User: The target is a DUF3168 domain-containing protein from Sphingomonadaceae.

Target sequence: MSAIHAAALDAQFNAPGSAAADYDDGLSVLPIRVILSQPDVLAGAGQQIVTATMIIDMRRSEVPSPAHSAVVRVGERDADGVLNVSASYQLVDEPLSDVEGLTWSCGAELIAP

Starting minibinder: HSILDFDLDGKITKSELQILIYYYLYRYRRYIYRNEKYSNMSKKELEKLLKPFYEQLYKALIKFLKENDIKLIN

A model of the two together, with the target as the first chain:
Amino acid sequence: MSAIHAAALDAQFNAPGSAAADYDDGLSVLPIRVILSQPDVLAGAGQQIVTATMIIDMRRSEVPSPAHSAVVRVGERDADGVLNVSASYQLVDEPLSDVEGLTWSCGAELIAP
Amino acid sequence: HSILDFDLDGKITKSELQILIYYYLYRYRRYIYRNEKYSNMSKKELEKLLKPFYEQLYKALIKFLKENDIKLIN
Repeated sequence: MSAIHAAALDAQFNAPGSAAADYDDGLSVLPIRVILSQPDVLAGAGQQIVTATMIIDMRRSEVPSPAHSAVVRVGERDADGVLNVSASYQLVDEPLSDVEGLTWSCGAELIAP
Repeated sequence: HSILDFDLDGKITKSELQILIYYYLYRYRRYIYRNEKYSNMSKKELEKLLKPFYEQLYKALIKFLKENDIKLIN
């Protein structure tokens, strides 16, 4: 893996559209950056409409092996580093690695407040 | 291996750097188009996010090259 890709990913995961998060696997809580995207509902169009779920992208350098059922709390950090959580998700299914082996795409379900 | 698997043996060409930049612009475009935060924005409005990201990405990559003594060559 080339370190130049890590630099590019850092720019991407800190760009507008990304979000702050706490990754909680039940043993520790890690501050990370994530990118949230909606699953492609049109991939199932004309057959069954799947209720909205979330895809959470995270860097392998921050979360080497995402745990099944880990909780990702997404929000914004204030100037003191405190996460103002806007939504919490539980990871589901196996994480999918990108081609370069640098990021994980994790299916996630919103945890009802 | 993909075209993005560059040999950074102390140098990178301008063409290689540009290919890397376009790859991450493509990734960023894909992500903002599907981002819930931007679901009310038109594609034209979303495209306006690309220039600031390009500038940020370019600066980050130039900083990386400098910090690692990697020469940018023609």

All structures and binding effects here are predicted rather than measured.

Round 1 is Leu57Lys, in the binder's second helix, where leucine rests against target Ala8. How does predicted binding compare with the starting template?

Expert: It is predicted to bind far worse. No reliable pose emerges, so the lysine's contacts are unknown. A charged side chain probably suits this small nonpolar patch poorly. The template keeps Leu57.

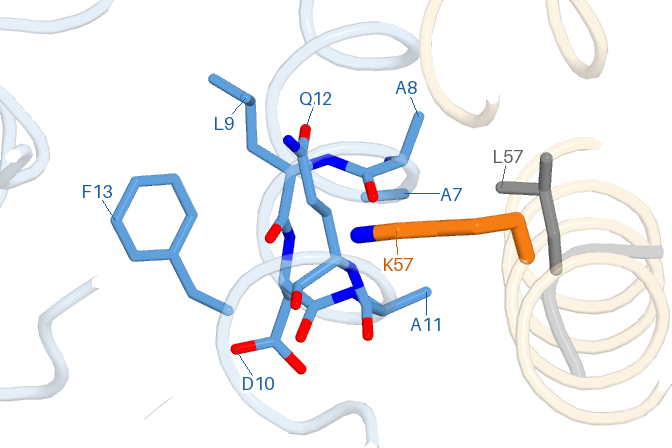
Leu57Lys overlaid on the earlier pose near target Ala7 to Phe13, with the old side chain gray, the new one orange and target residues blue. Here and below, any dashes link polar atoms that lie close in one sampled model; the text follows the consensus of the predictions, so the two can differ.

User: Round 2 is Asp5His + Glu36Pro + Pro52Ile. Loop residue Glu36 hydrogen-bonds to target Gln38, while loop residue Asp5 and second-helix Pro52 have no steady contacts. Verdict?

Expert: Beneficial, by prediction, and this becomes the template. His5 grazes target Met1, Pro36 lies against target Gln38 and Met54, and both Ile52 and the binder's Leu49 meet target Pro16. Added nonpolar contact may explain the gain, though no single replacement can be credited.

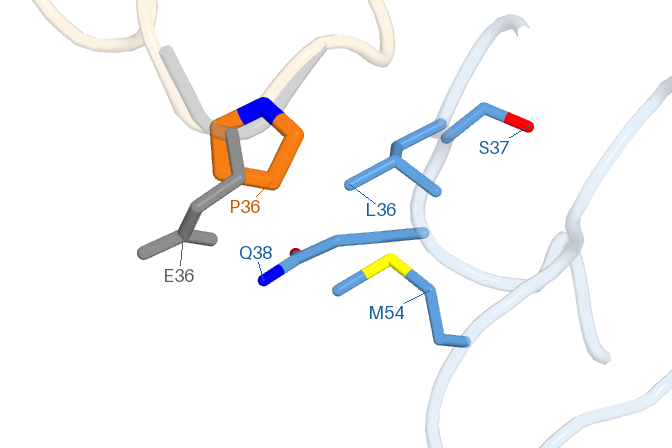
Glu36Pro with target Leu36, Ser37, Gln38 and Met54.

User: Round 3 is Arg34Leu + Leu49Met + Phe53Trp. First-helix Arg34 touches target Ser37, pairs backbones with Gln38 and forms a salt bridge with Asp40. In the second helix, Leu49 meets target Pro16, and Phe53 covers target Ala11, Gln12 and Ala15. Which direction does affinity move?

Expert: Sharply downward in the prediction. Leu34 keeps only target Ser37, Met49 disengages, and Trp53 shifts to target Ala15 and Pro16. Binder Pro36 also loses target Met54. Lost backbone pairing and tryptophan's bulk could both contribute.

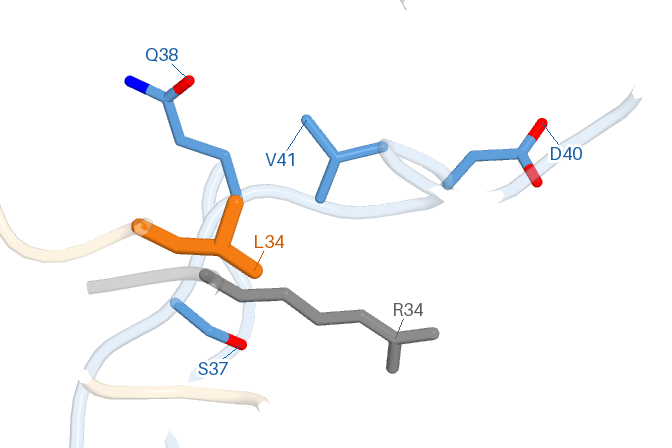
Arg34Leu with target Ser37, Gln38 and Asp40.

User: Round 4 is Leu4Gln + Asn35Asp + Leu57Val. In the binder's loops, Leu4 contacts target His5 and Glu100, and Asn35 hydrogen-bonds to the backbone of target Gly17. Leu57 meets target Ala8. Improvement or regression?

Expert: A predicted regression. Gln4 has no steady partner, Asp35 only skims target Gly17 and Leu36, and Val57 just reaches target Ala11. All three sites loosen, so any of them might be responsible.

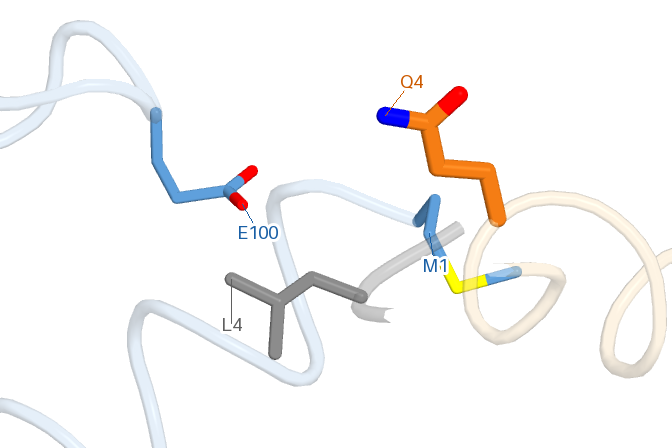
Leu4Gln near target Met1 and Glu100, with the old binder overlaid on the new pose.

User: Round 5 is Gln56Met, in the second helix, where glutamine brushes target Ala11, Ala15 and Pro16. Is binding up, down or flat?

Expert: Up, as computed, and Met56 joins the template. It settles against target Asn14 and Ala15. A flexible nonpolar chain probably fits this alanine-rich surface better than an amide that must shed water.

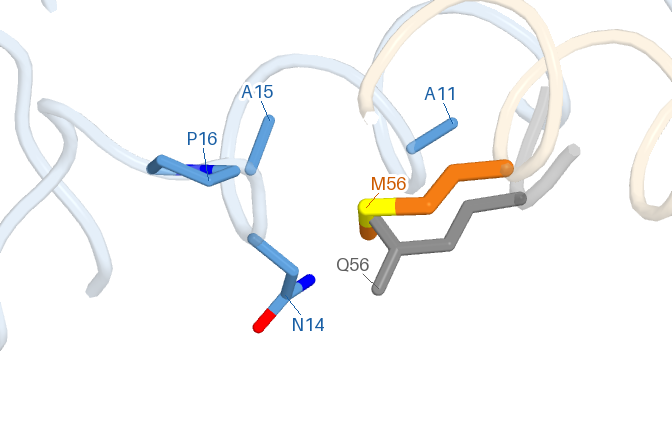
Gln56Met with target Ala11, Asn14, Ala15 and Pro16.

User: Round 6 is Phe64Ile. This second-helix ring covers target Ala3, Ile4 and Ala7. How does the variant compare with the template?

Expert: It is expected to bind comparably, so Phe64 stays. Isoleucine covers the same residues, while binder Ile3 gains target His5 and binder Leu65 gains target Ile4. The patch seems to accept nonpolar cover without requiring a ring.

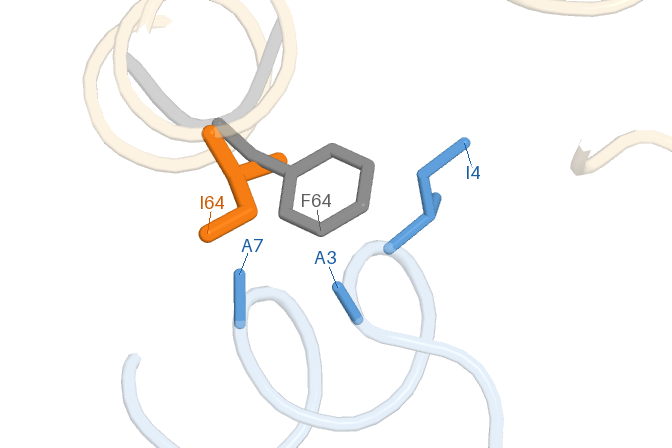
Phe64Ile with target Ala3, Ile4 and Ala7.

User: Round 7 is Asp7Thr, at a loop position that grazes target Met1. Verdict?

Expert: Neutral in the prediction, and Asp7 remains. Threonine makes no lasting contact, suggesting that the original touch contributes little.

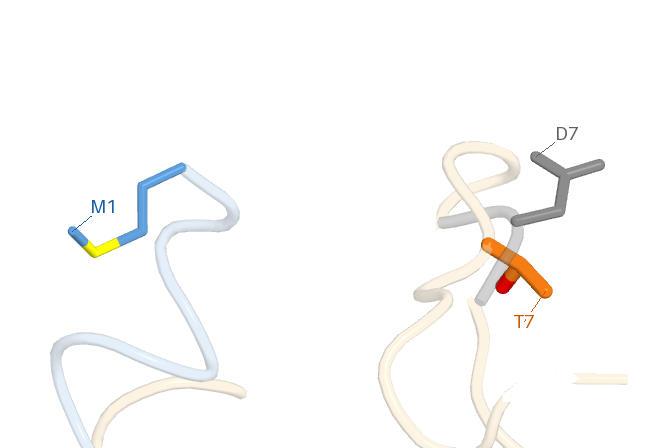
Asp7Thr with target Met1.

User: Round 8 is Tyr31Leu + Leu57Arg. First-helix Tyr31 lies against target Gln12, Ile35 and Asp57, hydrogen-bonding to the last. Binder Leu57 sits on target Ala8. Which way does affinity move?

Expert: Steeply downward, as modelled. Leu31 retains only target Ile35, and Arg57 leaves target Ala8 to hydrogen-bond with Gln12. Binder Tyr28 and Leu49 lose their hold on target Pro16. The arginine may repeat the problem lysine has in round 1, but the lost tyrosine bond could also matter.

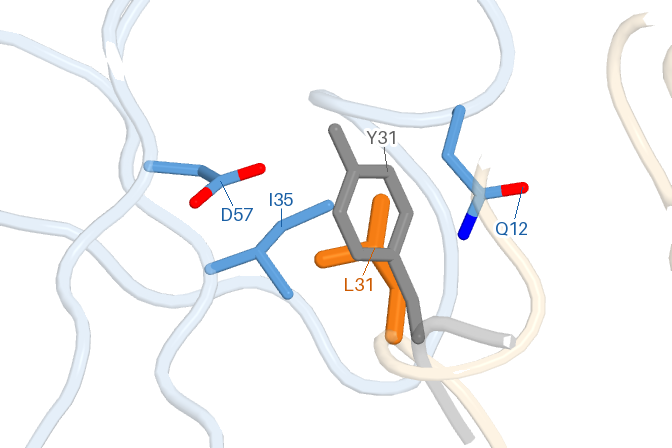
Tyr31Leu with target Gln12, Ile35 and Asp57.

User: Round 9 is Leu8Val, at a loop position with no steady target contact in this template. Improvement or regression?

Expert: Neither; predicted binding is on par, and Leu8 is kept. Valine also finds no partner, and binder Leu4 eases off target His5 at no apparent cost.

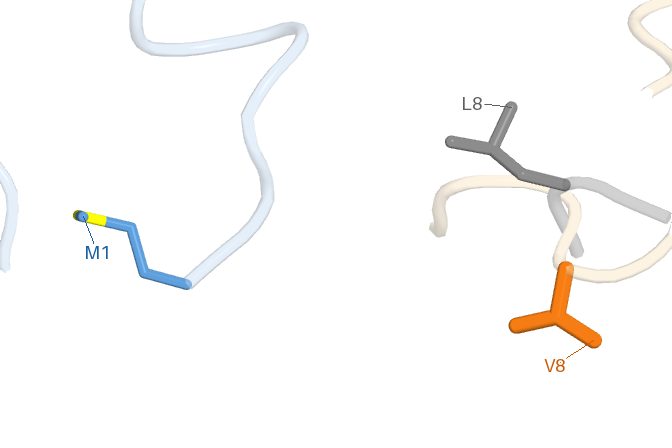
Leu8Val with target Met1.

User: Round 10 is Tyr31His + Arg34Tyr. Tyr31 contacts target Gln12, Ile35 and Asp57, while Arg34 bonds to target Gln38 and Asp40. Up, down or flat?

Expert: Flat, by prediction, leaving the template unchanged. His31 touches target Ile35 and hydrogen-bonds to the Gly17 backbone. Tyr34 lies along target Ser37 and Pro39 and preserves the backbone pairing with Gln38. The new contacts may offset the lost bonds to both target aspartates.

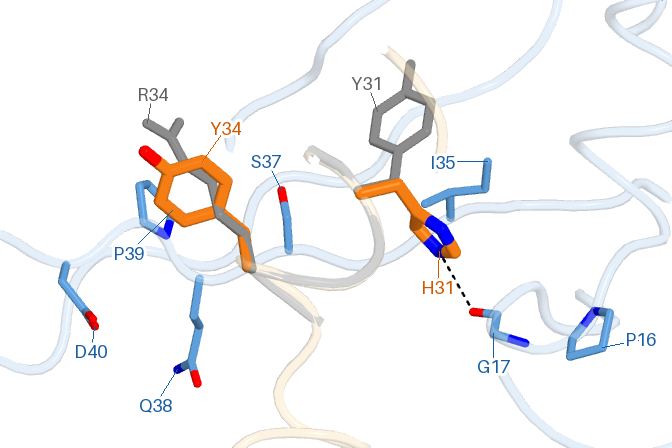
Tyr31His + Arg34Tyr with target Gly17, Ile35 and Ser37 to Asp40.

User: Round 11 is Ile12Ala + Arg34Ala + Phe53His. Strand residue Ile12 skims target Ile4, Arg34 bonds to target Gln38 and Asp40, and Phe53 covers target Ala11, Gln12 and Ala15. How does binding compare?

Expert: It is predicted to be comparable, and none is adopted. Ala12 makes no steady contact. Ala34 touches target Ser37 and still pairs with Gln38, while His53 meets target Ala15 and hydrogen-bonds to Gln12. The salt bridge to target Asp40 again looks dispensable.

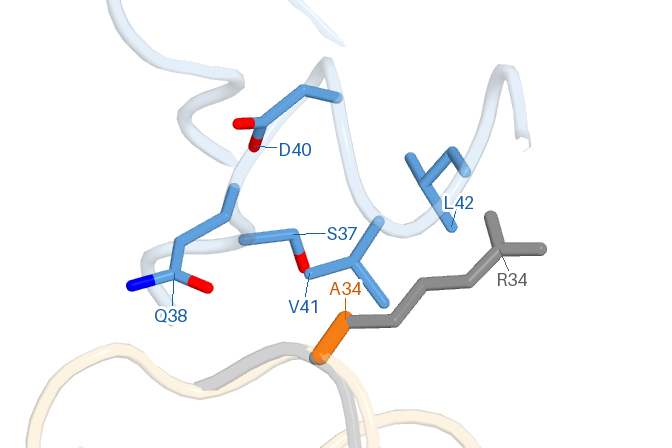
Arg34Ala with target Ser37, Gln38 and Asp40.

User: Round 12 is Arg27Lys + Ala60Thr. First-helix Arg27 forms a salt bridge with target Asp98, and second-helix Ala60 brushes target Ala7 and Ala11. Verdict?

Expert: Neutral, as computed, so the template stands. Lys27 loses the bridge and only grazes target Leu9, Gln12 and Glu100, whereas Thr60 sits more snugly on both alanines. A loss and a gain may cancel.

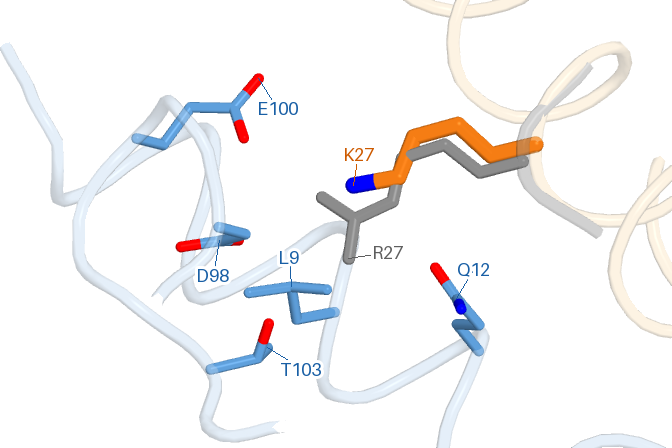
Arg27Lys with target Leu9, Gln12, Asp98 and Glu100.

User: Round 13 is Phe6Tyr + Tyr24Phe + Leu65Glu. Loop residue Phe6 meets target Met1. First-helix Tyr24 covers target His5, Ala8 and Leu9, hydrogen-bonding to the histidine. Second-helix Leu65 skims target Ile4. Improvement or regression?

Expert: A regression in predicted binding. Tyr6 moves to target Ile4, Phe24 keeps its neighbors but loses the hydrogen bond, and Glu65 has no steady contact. The missing hydroxyl and the new charge near a nonpolar patch are plausible causes, but neither is isolated.

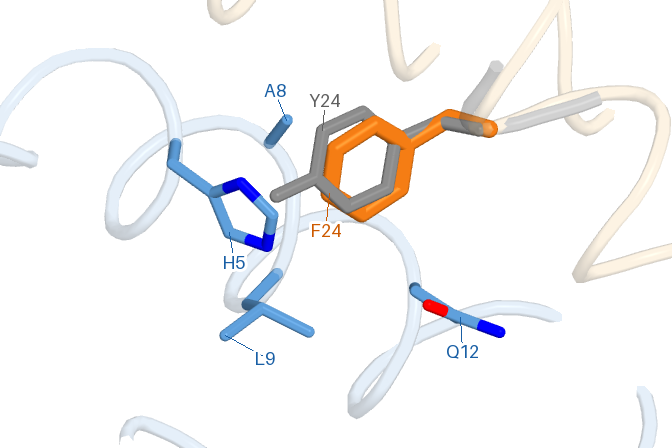
Tyr24Phe with target His5, Ala8, Leu9 and Gln12.

User: Round 14 is Phe6Ala + Phe53Leu. Phe6 rests on target Met1, and Phe53 on target Ala11, Gln12 and Ala15. Up, down or flat?

Expert: Down, in the prediction. Ala6 loses contact, and Leu53 only brushes the surface the ring covers. The smaller side chains probably leave gaps that new contacts elsewhere do not make up for.

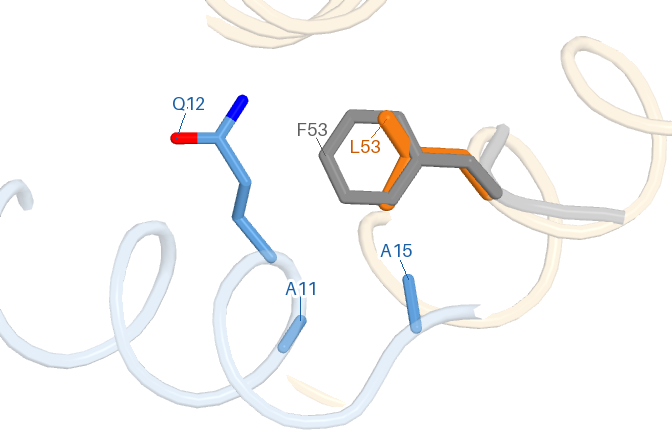
Phe53Leu with target Ala11, Gln12 and Ala15.

User: Round 15 is Arg34Asn + Ile52Met. Arg34 bonds to target Gln38 and Asp40, and Ile52 leans on target Pro16. How does this compare with the template?

Expert: It is expected to bind worse. Asn34 keeps the backbone pairing without the salt bridge, and Met52 scarcely reaches target Pro16. Since rounds 10 and 11 tolerate losing that bridge, the looser fit at the proline is a reasonable suspect.

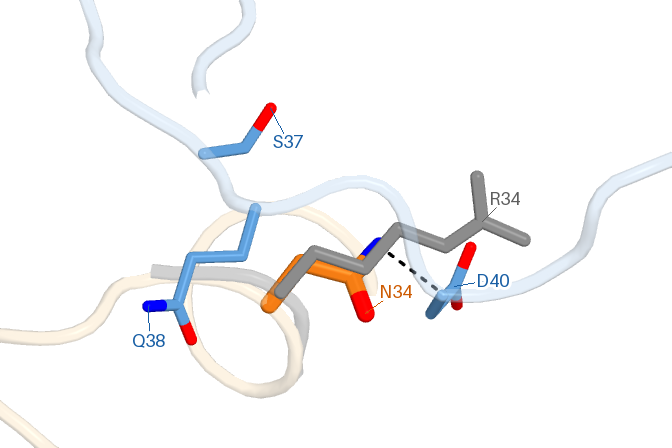
Arg34Asn with target Ser37, Gln38 and Asp40.

User: Round 16 is Ile3Pro + Tyr31Lys. Loop residue Ile3 has no steady contact. Tyr31 touches target Gln12 and Ile35 and hydrogen-bonds to Asp57. Verdict?

Expert: Beneficial, as modelled, and both enter the template. Pro3 stays clear of the target, while Lys31 forms a salt bridge with target Asp57 and a hydrogen bond to Ser37. Binder Asn35 and Pro36 also gain target Leu36. Charge pairing is a likely reason, although proline could help by stiffening its loop.

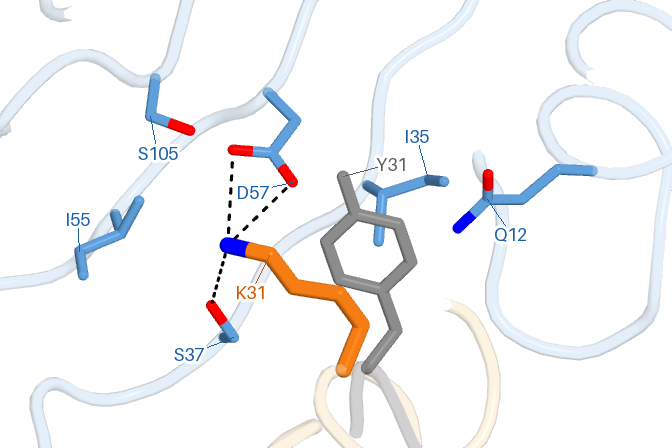
Tyr31Lys with target Gln12, Ile35, Ser37 and Asp57.

User: Round 17 is Leu4Ile, where the loop leucine lies against target His5. Which direction does affinity move?

Expert: Nowhere; predicted affinity stays put, and Leu4 remains. The isoleucine only grazes target His5, and binder Tyr38 loses its hydrogen bond to target Gly17. The contacts do not explain why these losses are tolerated.

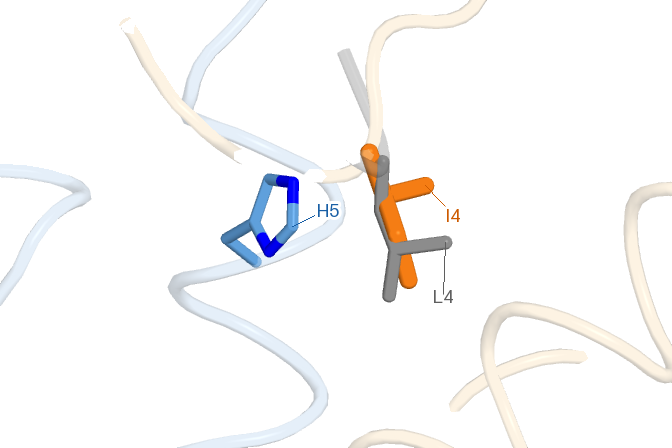
Leu4Ile with target His5.

User: Which design is best overall?

Expert: The template from round 16, which is predicted to bind far better than the start, with a confidently modelled interface. It carries Ile3Pro + Asp5His + Tyr31Lys + Glu36Pro + Pro52Ile + Gln56Met.

Final sequence: HSPLHFDLDGKITKSELQILIYYYLYRYRRKIYRNPKYSNMSKKELEKLLKIFYEMLYKALIKFLKENDIKLIN

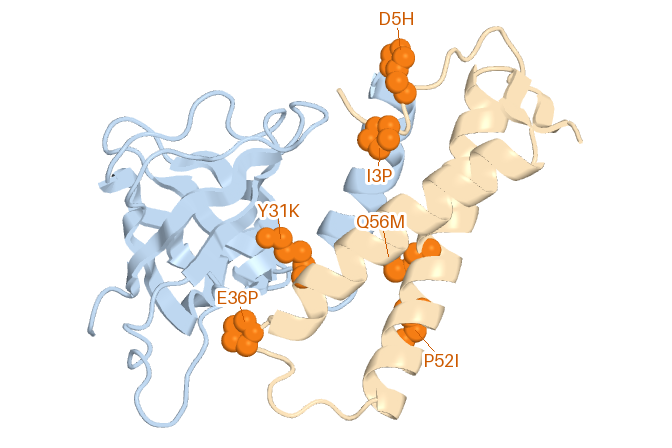
The final complex, with the target pale blue, the binder pale orange and side chains that differ from the start as orange spheres.

User: What does this target want from a binder?

Expert: The predictions favor nonpolar cover along the target's stretch from Ala3 to Pro16. The binder supplies Leu20, Leu61 and Phe64 at target Ile4, Leu57 at target Ala8, Phe53 and Met56 at target Ala15, and Leu49 and Ile52 at target Pro16. Met56 is the only gain traced to a single replacement. Isoleucine serves equally at binder position 64, while position 53 seems to prefer a ring of moderate size.

Around that patch, they favor matched polar groups: Lys31 at target Asp57, Arg27 at target Asp98 and Glu100, and hydrogen bonds from Tyr23 to target Glu100 and from Tyr24 to target His5. Binder position 34 pairs backbones with target Gln38 using several different side chains, while Asn35 and Pro36 hold target Leu36.

They argue most directly against lysine at binder position 57. On evidence from combined replacements only, they also discourage arginine or valine there, leucine or tryptophan at 53, leucine at 31 or 34, removing the Tyr24 hydroxyl, and loosening the cover on target Pro16.